# Changing a nanobody against a PilZ domain-containing protein

The target was a PilZ domain-containing protein from Pseudomonadota: MKDTHRIEPREQVTLSLQLIGGGSGVIRDISASGLYFETDSEQQVGSLIDFEIELDTPGGPMKFKAQGQIVRIEPQGGRAGVGVKLLASRLVPVE

The starting nanobody, numbered sequentially along its chain: DVQLQASGGGSVQAGGSLRLSCVASQNIDRFLFMGWYRQVPGSQRERVALIVGDDTYAAGSVEGRFTISRDNAKNSIYLQMNNLKPEDSAVYYCRALSSYSYWGQGTQVTVSS

In silico complex, binder last:
Amino acid sequence: MKDTHRIEPREQVTLSLQLIGGGSGVIRDISASGLYFETDSEQQVGSLIDFEIELDTPGGPMKFKAQGQIVRIEPQGGRAGVGVKLLASRLVPVE
Amino acid sequence: DVQLQASGGGSVQAGGSLRLSCVASQNIDRFLFMGWYRQVPGSQRERVALIVGDDTYAAGSVEGRFTISRDNAKNSIYLQMNNLKPEDSAVYYCRALSSYSYWGQGTQVTVSS
């Protein structure tokens, strides 16, 4: 099939997570209700975390402030995989 | 895989109204956000309005005129566009984001003076 005029229906994005108070990670999966990220920082099930989510997409970079609760932690090759229940998220005002 | 289908575009006179709809093939609770973007030929896509959880955001150029809304039961978002201006003419795309960014096919809006 030679359809070079089709609009790409999806594109891969890299979503980074910056913990308020320090620490960072890479988001592997995200939805309206939760996310999963990998980090070197120590985390604790049940903790409430405040964080920023950052992405670079068409239309410019975007940043969200969010709060969530850690609901699971599992090993990921020497790092922690962290599941988070999202409690709130809002876009940081940008252009 | 996620499919987004946008509709509701058309031609109107300046001052008129249109309502765009975007239907997702899956439950829209799976996305961090959904929204509307627009593009004129030769320009980059620009953000028009987003819905993030219970909050909505609109670009300054459309604030007060455009309203984004969501109906989870219908897996849909909408853009109510009031007091349309010629500079609003563009192809409007809906978008949903999780691990991937998904785009609809687009719907043309043409506003004549």

All structures and binding outcomes here came from computation, and none was measured.

1. With D29F in CDR1 and Y102E in CDR3, the nanobody was predicted to hold the target far more weakly than the starting design, the current lead. Binder D29 had made a backbone hydrogen bond with target A32, and binder Y102 had rested against target R10. The mutant found no reliable placement, so neither change could be singled out.

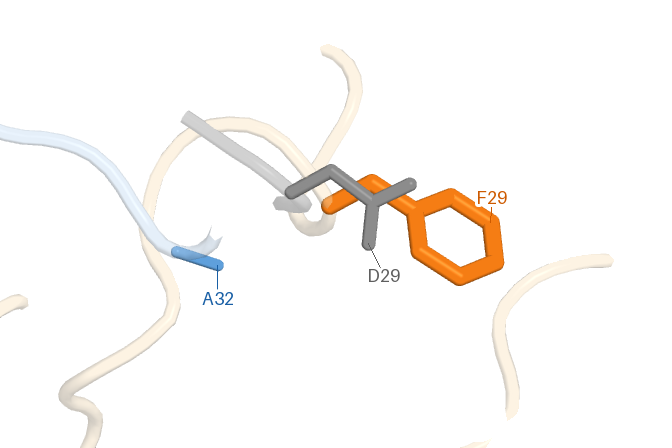
D29F near target A32, with the mutant laid onto the earlier pose; in the close-ups, old side chains are gray, new ones orange and target residues blue. Dashes in these pictures mark polar contacts in a single prediction; the text counts only contacts that most of the models share.

2. D55L in CDR2 and Y102G made the binder much less sticky in the model. The new leucine reached target F64, R90 and L91, where aspartate had only grazed R90, but glycine gave up the tyrosine's contact with target R10. The pose shifted, and binder D1 and Y100 also lost R10, a plausible part of the cost.

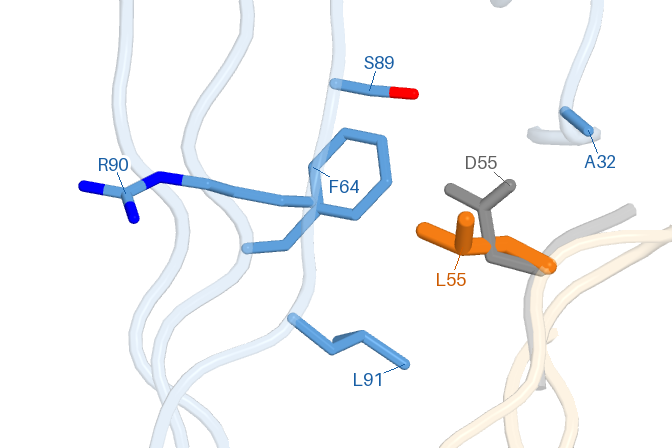
D55L with target A32, F64, S89, R90 and L91, the old binder laid onto the new pose.

3. With D29E and S98G in place, predicted binding was weaker than the current lead's. Glutamate kept the backbone bond to target A32, while glycine in CDR3 nearly lost the serine's contact with target I30. The backbone bond between binder W103 and target P9 also went. Glycine may have loosened the loop, though it was not tested alone.

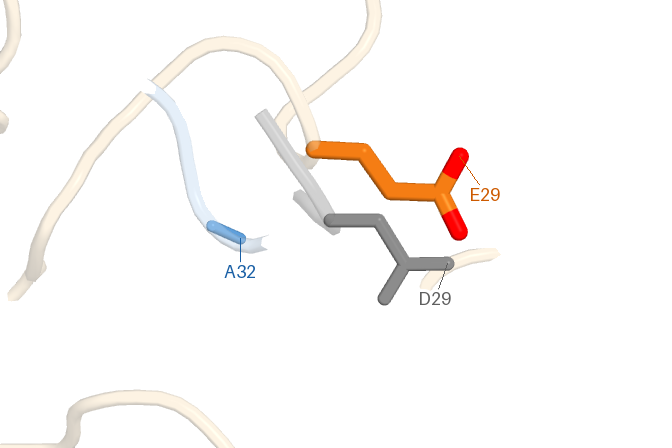
D29E beside target A32.

4. With F31T alone, the binder appeared in the model to bind less tightly. F31 had made a backbone hydrogen bond with target A32, whereas threonine only brushed target I30 and S31. Threonine has the same backbone groups, so the phenyl ring probably helped position CDR1 for that bond.

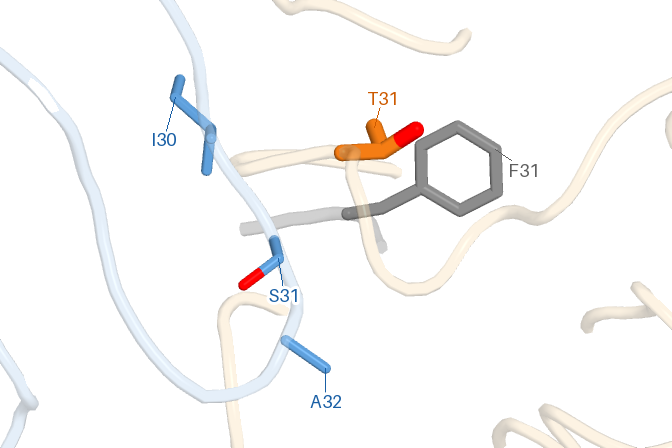
F31T with target I30, S31 and A32.

5. The S99H form was predicted to perform worse than the current lead. In CDR3, it traded serine's hydrogen bond to target D29 for a backbone bond with target V13, and binder Y57 slipped off target L91. The new bond apparently did not cover those losses.

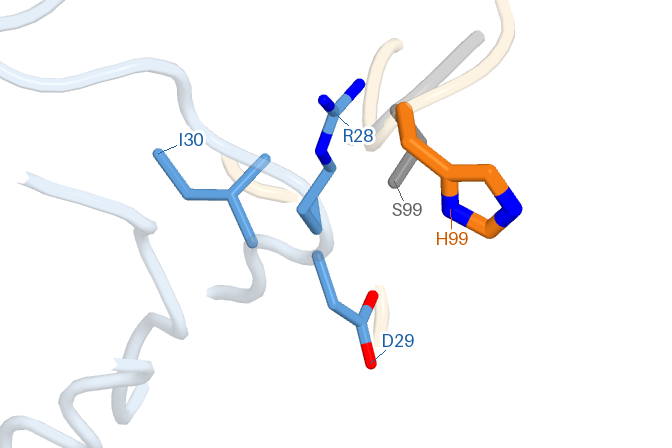
S99H with target R28, D29 and I30.

6. Adopting Y57T and S101T was expected to weaken the hold greatly. In CDR2, Y57 had lain against target L91 and hydrogen-bonded to its backbone; the shorter threonine merely skimmed target M62. Binder T101 kept the backbone bond with target E11 and shifted its packing from E11 to V13. Losing the tyrosine's reach seemed the likelier cause.

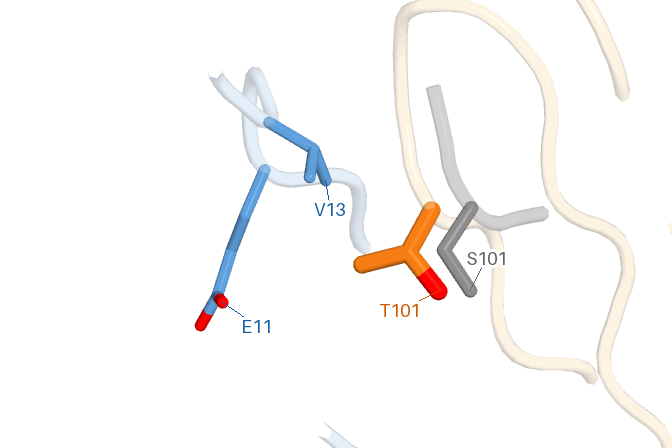
S101T with target E11 and V13.

7. L32I and S101D lowered the binder's predicted stickiness. The pose moved, taking binder residue 32 from the hydrophobic target residues I30 and F64 over to S89 and R90. Binder D101 formed a salt bridge with target K65 but abandoned the backbone bond with target E11. A new charge pair did not ensure a better interface.

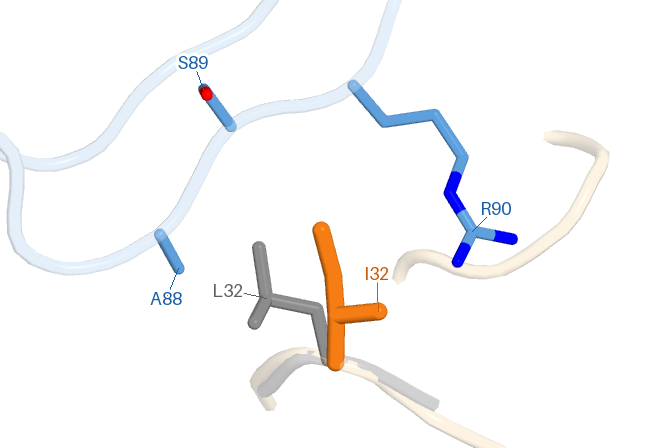
L32I with target A88, S89 and R90, the old binder laid onto the new pose.

8. With S101W in place, the modelled binder engaged the target worse than the current lead. Tryptophan preserved the backbone bond with target E11 and reached target V13 and T57. However, binder W103 lost its bond to target P9, and binder Y57 its packing with target L91, suggesting that the large ring disturbed the fit elsewhere.

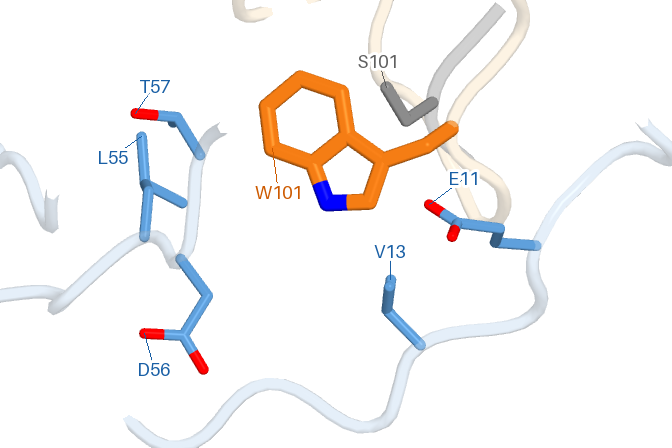
S101W with target E11, V13, L55, D56 and T57.

9. With F33T in CDR1 and V52H in CDR2, predicted binding stayed about as tight, and the current lead was kept. Binder F33 had covered target L55, M62 and F64, of which threonine retained only F64. Histidine kept valine's contact with F64, reached target R90 and hydrogen-bonded to target S89. The polar gains may have offset the lost hydrophobic cover.

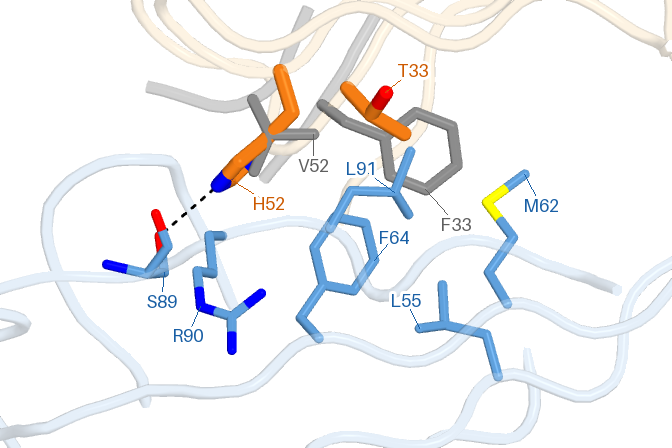
V52H and F33T with target L55, M62, F64, S89, R90 and L91.

10. The mutant carrying F31D and F33G performed far worse in the prediction. F31 had bonded to the backbone of target A32, and F33 had sat on the target's hydrophobic patch. Removing both rings may have unsettled CDR1, but no dependable pose emerged to show how.

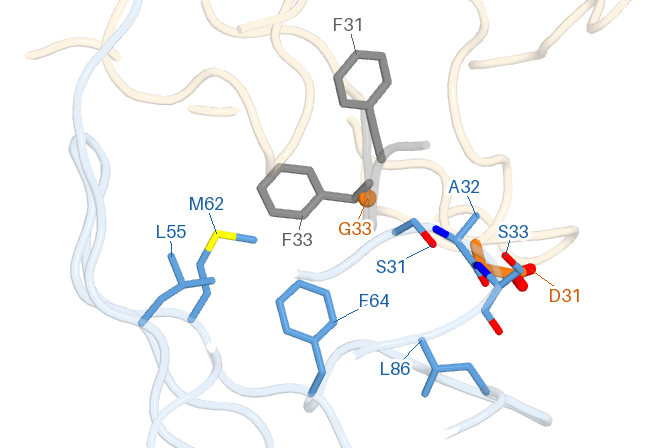
F33G and F31D near target A32, L55, M62 and F64, with the mutant laid onto the earlier pose.

11. Y57R together with S101G was expected to loosen the grip. Arginine reproduced tyrosine's packing and hydrogen bond with target L91. Glycine kept the backbone bond to target E11 but no longer nestled against that residue, and binder W103 lost its bond to target P9. A floppier CDR3 was one possible explanation.

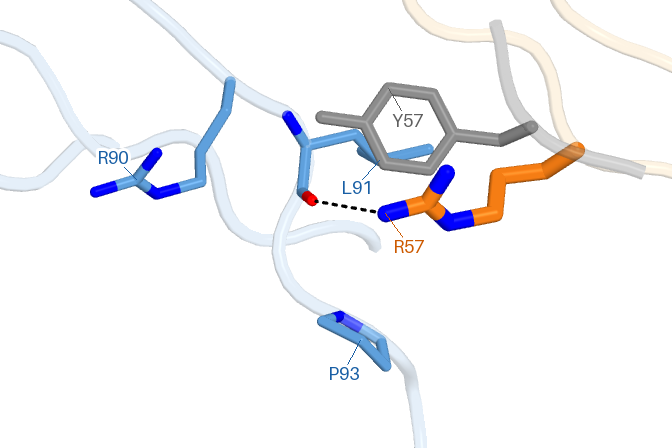
Y57R with target R90, L91 and P93.

12. V52H and S99T made the binder stickier in the model, and this mutant became the current lead. Histidine kept valine's contact with target F64, added L91 and hydrogen-bonded to S89, suiting a spot where hydrophobic and polar surfaces meet. Threonine exchanged serine's hydrogen bond to target D29 for packing there and a backbone bond with target V13. The pair won despite losses elsewhere, including binder W103's bond to target P9.

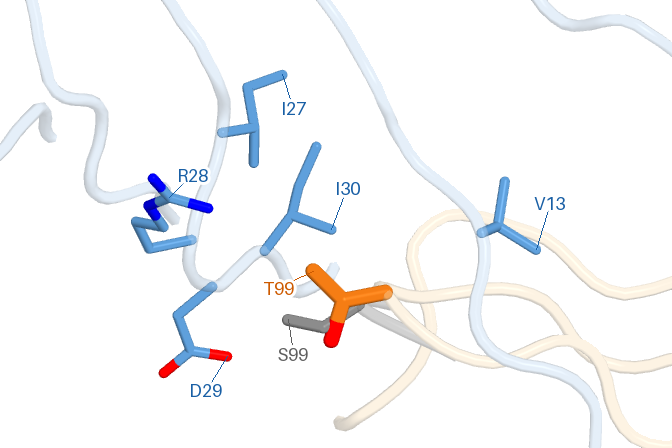
S99T with target V13, I27, R28, D29 and I30.

13. With F33V and S101W in place, predicted engagement fell below the current lead's. Binder F33 now touched target L55 and L91, and valine kept only L91. Tryptophan again added target V13 and T57 to the backbone bond with E11. It had already hurt on its own, which made it a suspect, although this time binder W103 regained its bond to target P9.

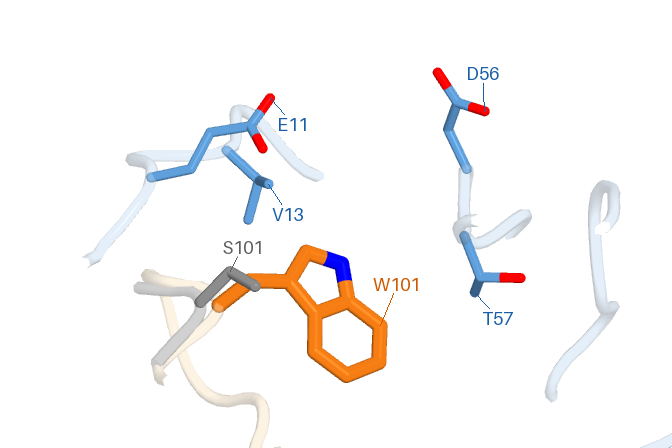
S101W with target E11, V13, D56 and T57.

14. With D55E and Y100S, the modelled binder appeared to bind about as tightly, leaving the current lead unchanged. Binder D55 had come to touch target R90 and hydrogen-bond to the L91 backbone, while glutamate only grazed S89 and R90. In CDR3, serine replaced tyrosine's packing along target R10, E11 and Q12 with a hydrogen bond to Q12. Neither original side chain seemed indispensable.

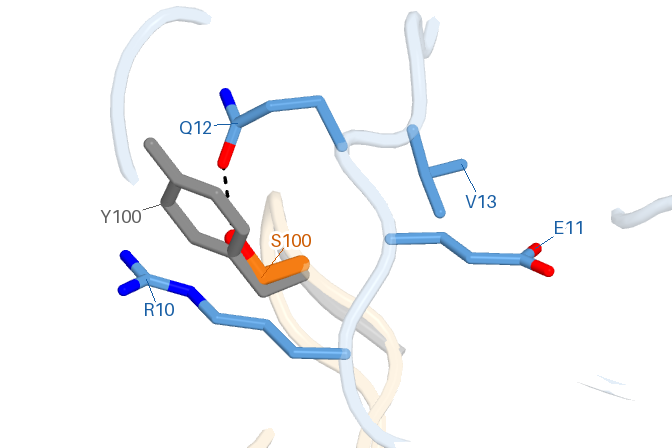
Y100S with target R10, E11, Q12 and V13.

15. The form with T99E and S101Q was computed to be on a par with the current lead and was not kept. Both residues preserved their backbone bonds, to target V13 and E11 respectively. Glutamate added contact with target R28 and a bond to the I30 backbone, while glutamine bonded further to E11 and touched V13. The contacts did not explain why these additions brought no gain.

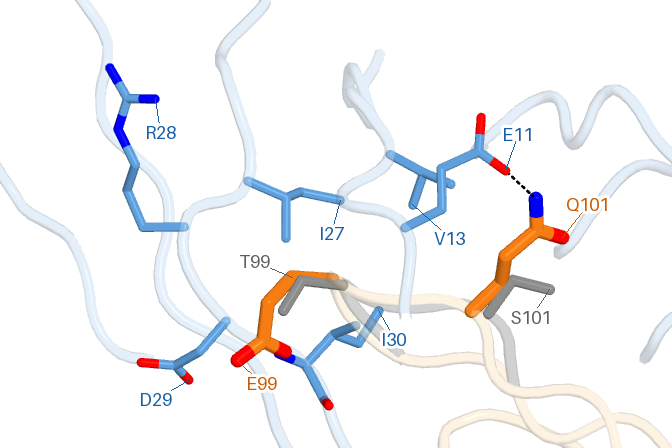
T99E and S101Q with target E11, V13, I27, R28, D29 and I30.

16. Adopting G53K and D55V in CDR2 was predicted to tighten the hold, and the mutant became the current lead. Glycine had made no lasting contact, whereas lysine lay against target A32. Valine surrendered aspartate's bond to target L91 and settled against S89 and R90. Added packing may have helped, but the credit could not be divided.

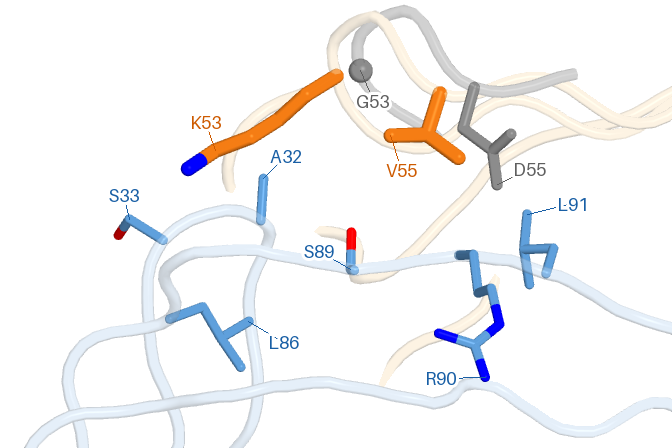
D55V and G53K with target A32, S33, L86, S89, R90 and L91.

17. F33V alone raised predicted stickiness and gave a new lead. The phenylalanine had leaned on target L55, while valine only lightly touched L55, F64 and L91. Meanwhile, binder L32 gained contact with target S31, and binder H52 and R95 bonded to the backbones of target A32 and D56, respectively. The smaller side chain probably let its neighbours settle closer. In mutant 13, the same change had come with W101 and a different CDR2.

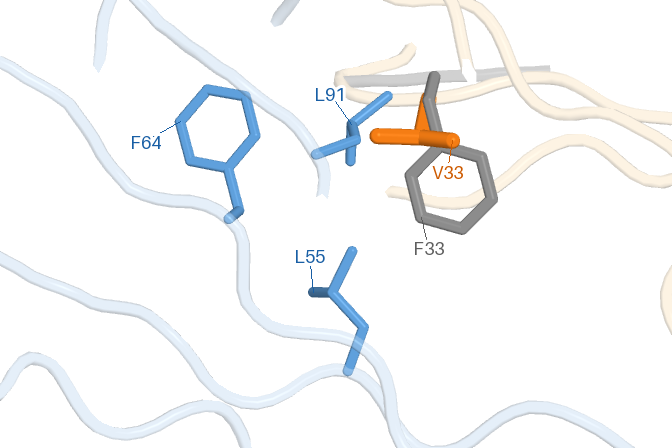
F33V with target L55, F64 and L91.

That mutant was the best overall. It carried F33V, V52H, G53K, D55V and S99T, had a confidently modelled interface, and was predicted to bind far better than the start: DVQLQASGGGSVQAGGSLRLSCVASQNIDRFLVMGWYRQVPGSQRERVALIHKDVTYAAGSVEGRFTISRDNAKNSIYLQMNNLKPEDSAVYYCRALSTYSYWGQGTQVTVSS

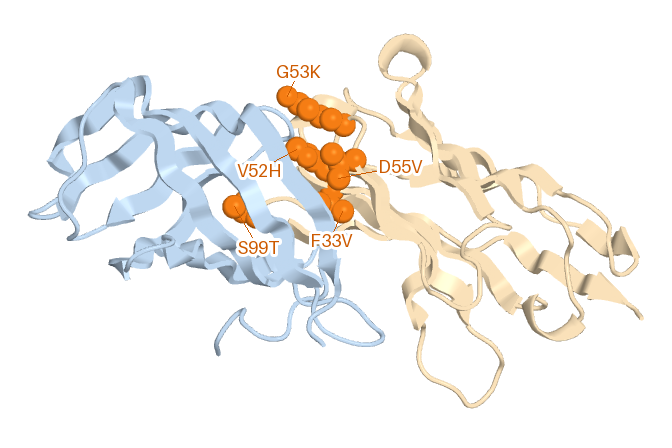
The final complex, with the target pale blue, the binder pale orange and the changed side chains as orange spheres.

The predictions favored a binder that paired with the target's backbone and covered its hydrophobic patch without crowding. Binder D29 and F31 bonded to target A32, with phenylalanine preferred over threonine at 31. In CDR3, binder T99 and S101 bonded to target V13 and E11. Serine was a safe choice at 101, and glutamate at 99 with glutamine at 101 was tolerated.

Hydrophobic binder residues L32, L50 and L97 covered target I30, F64, M62, V13 and L55. At binder position 33, valine beat phenylalanine once CDR2 had changed. That loop did best with histidine at 52, bridging target F64 and S89, alongside lysine at 53 and valine at 55, though none of these was tested alone.

The predictions argued against F31T, S99H and S101W, each of which weakened modelled binding by itself. Less directly, they favored keeping binder Y57 and Y102 and avoiding new glycines in CDR1 or CDR3, since every such replacement lost, always alongside another change.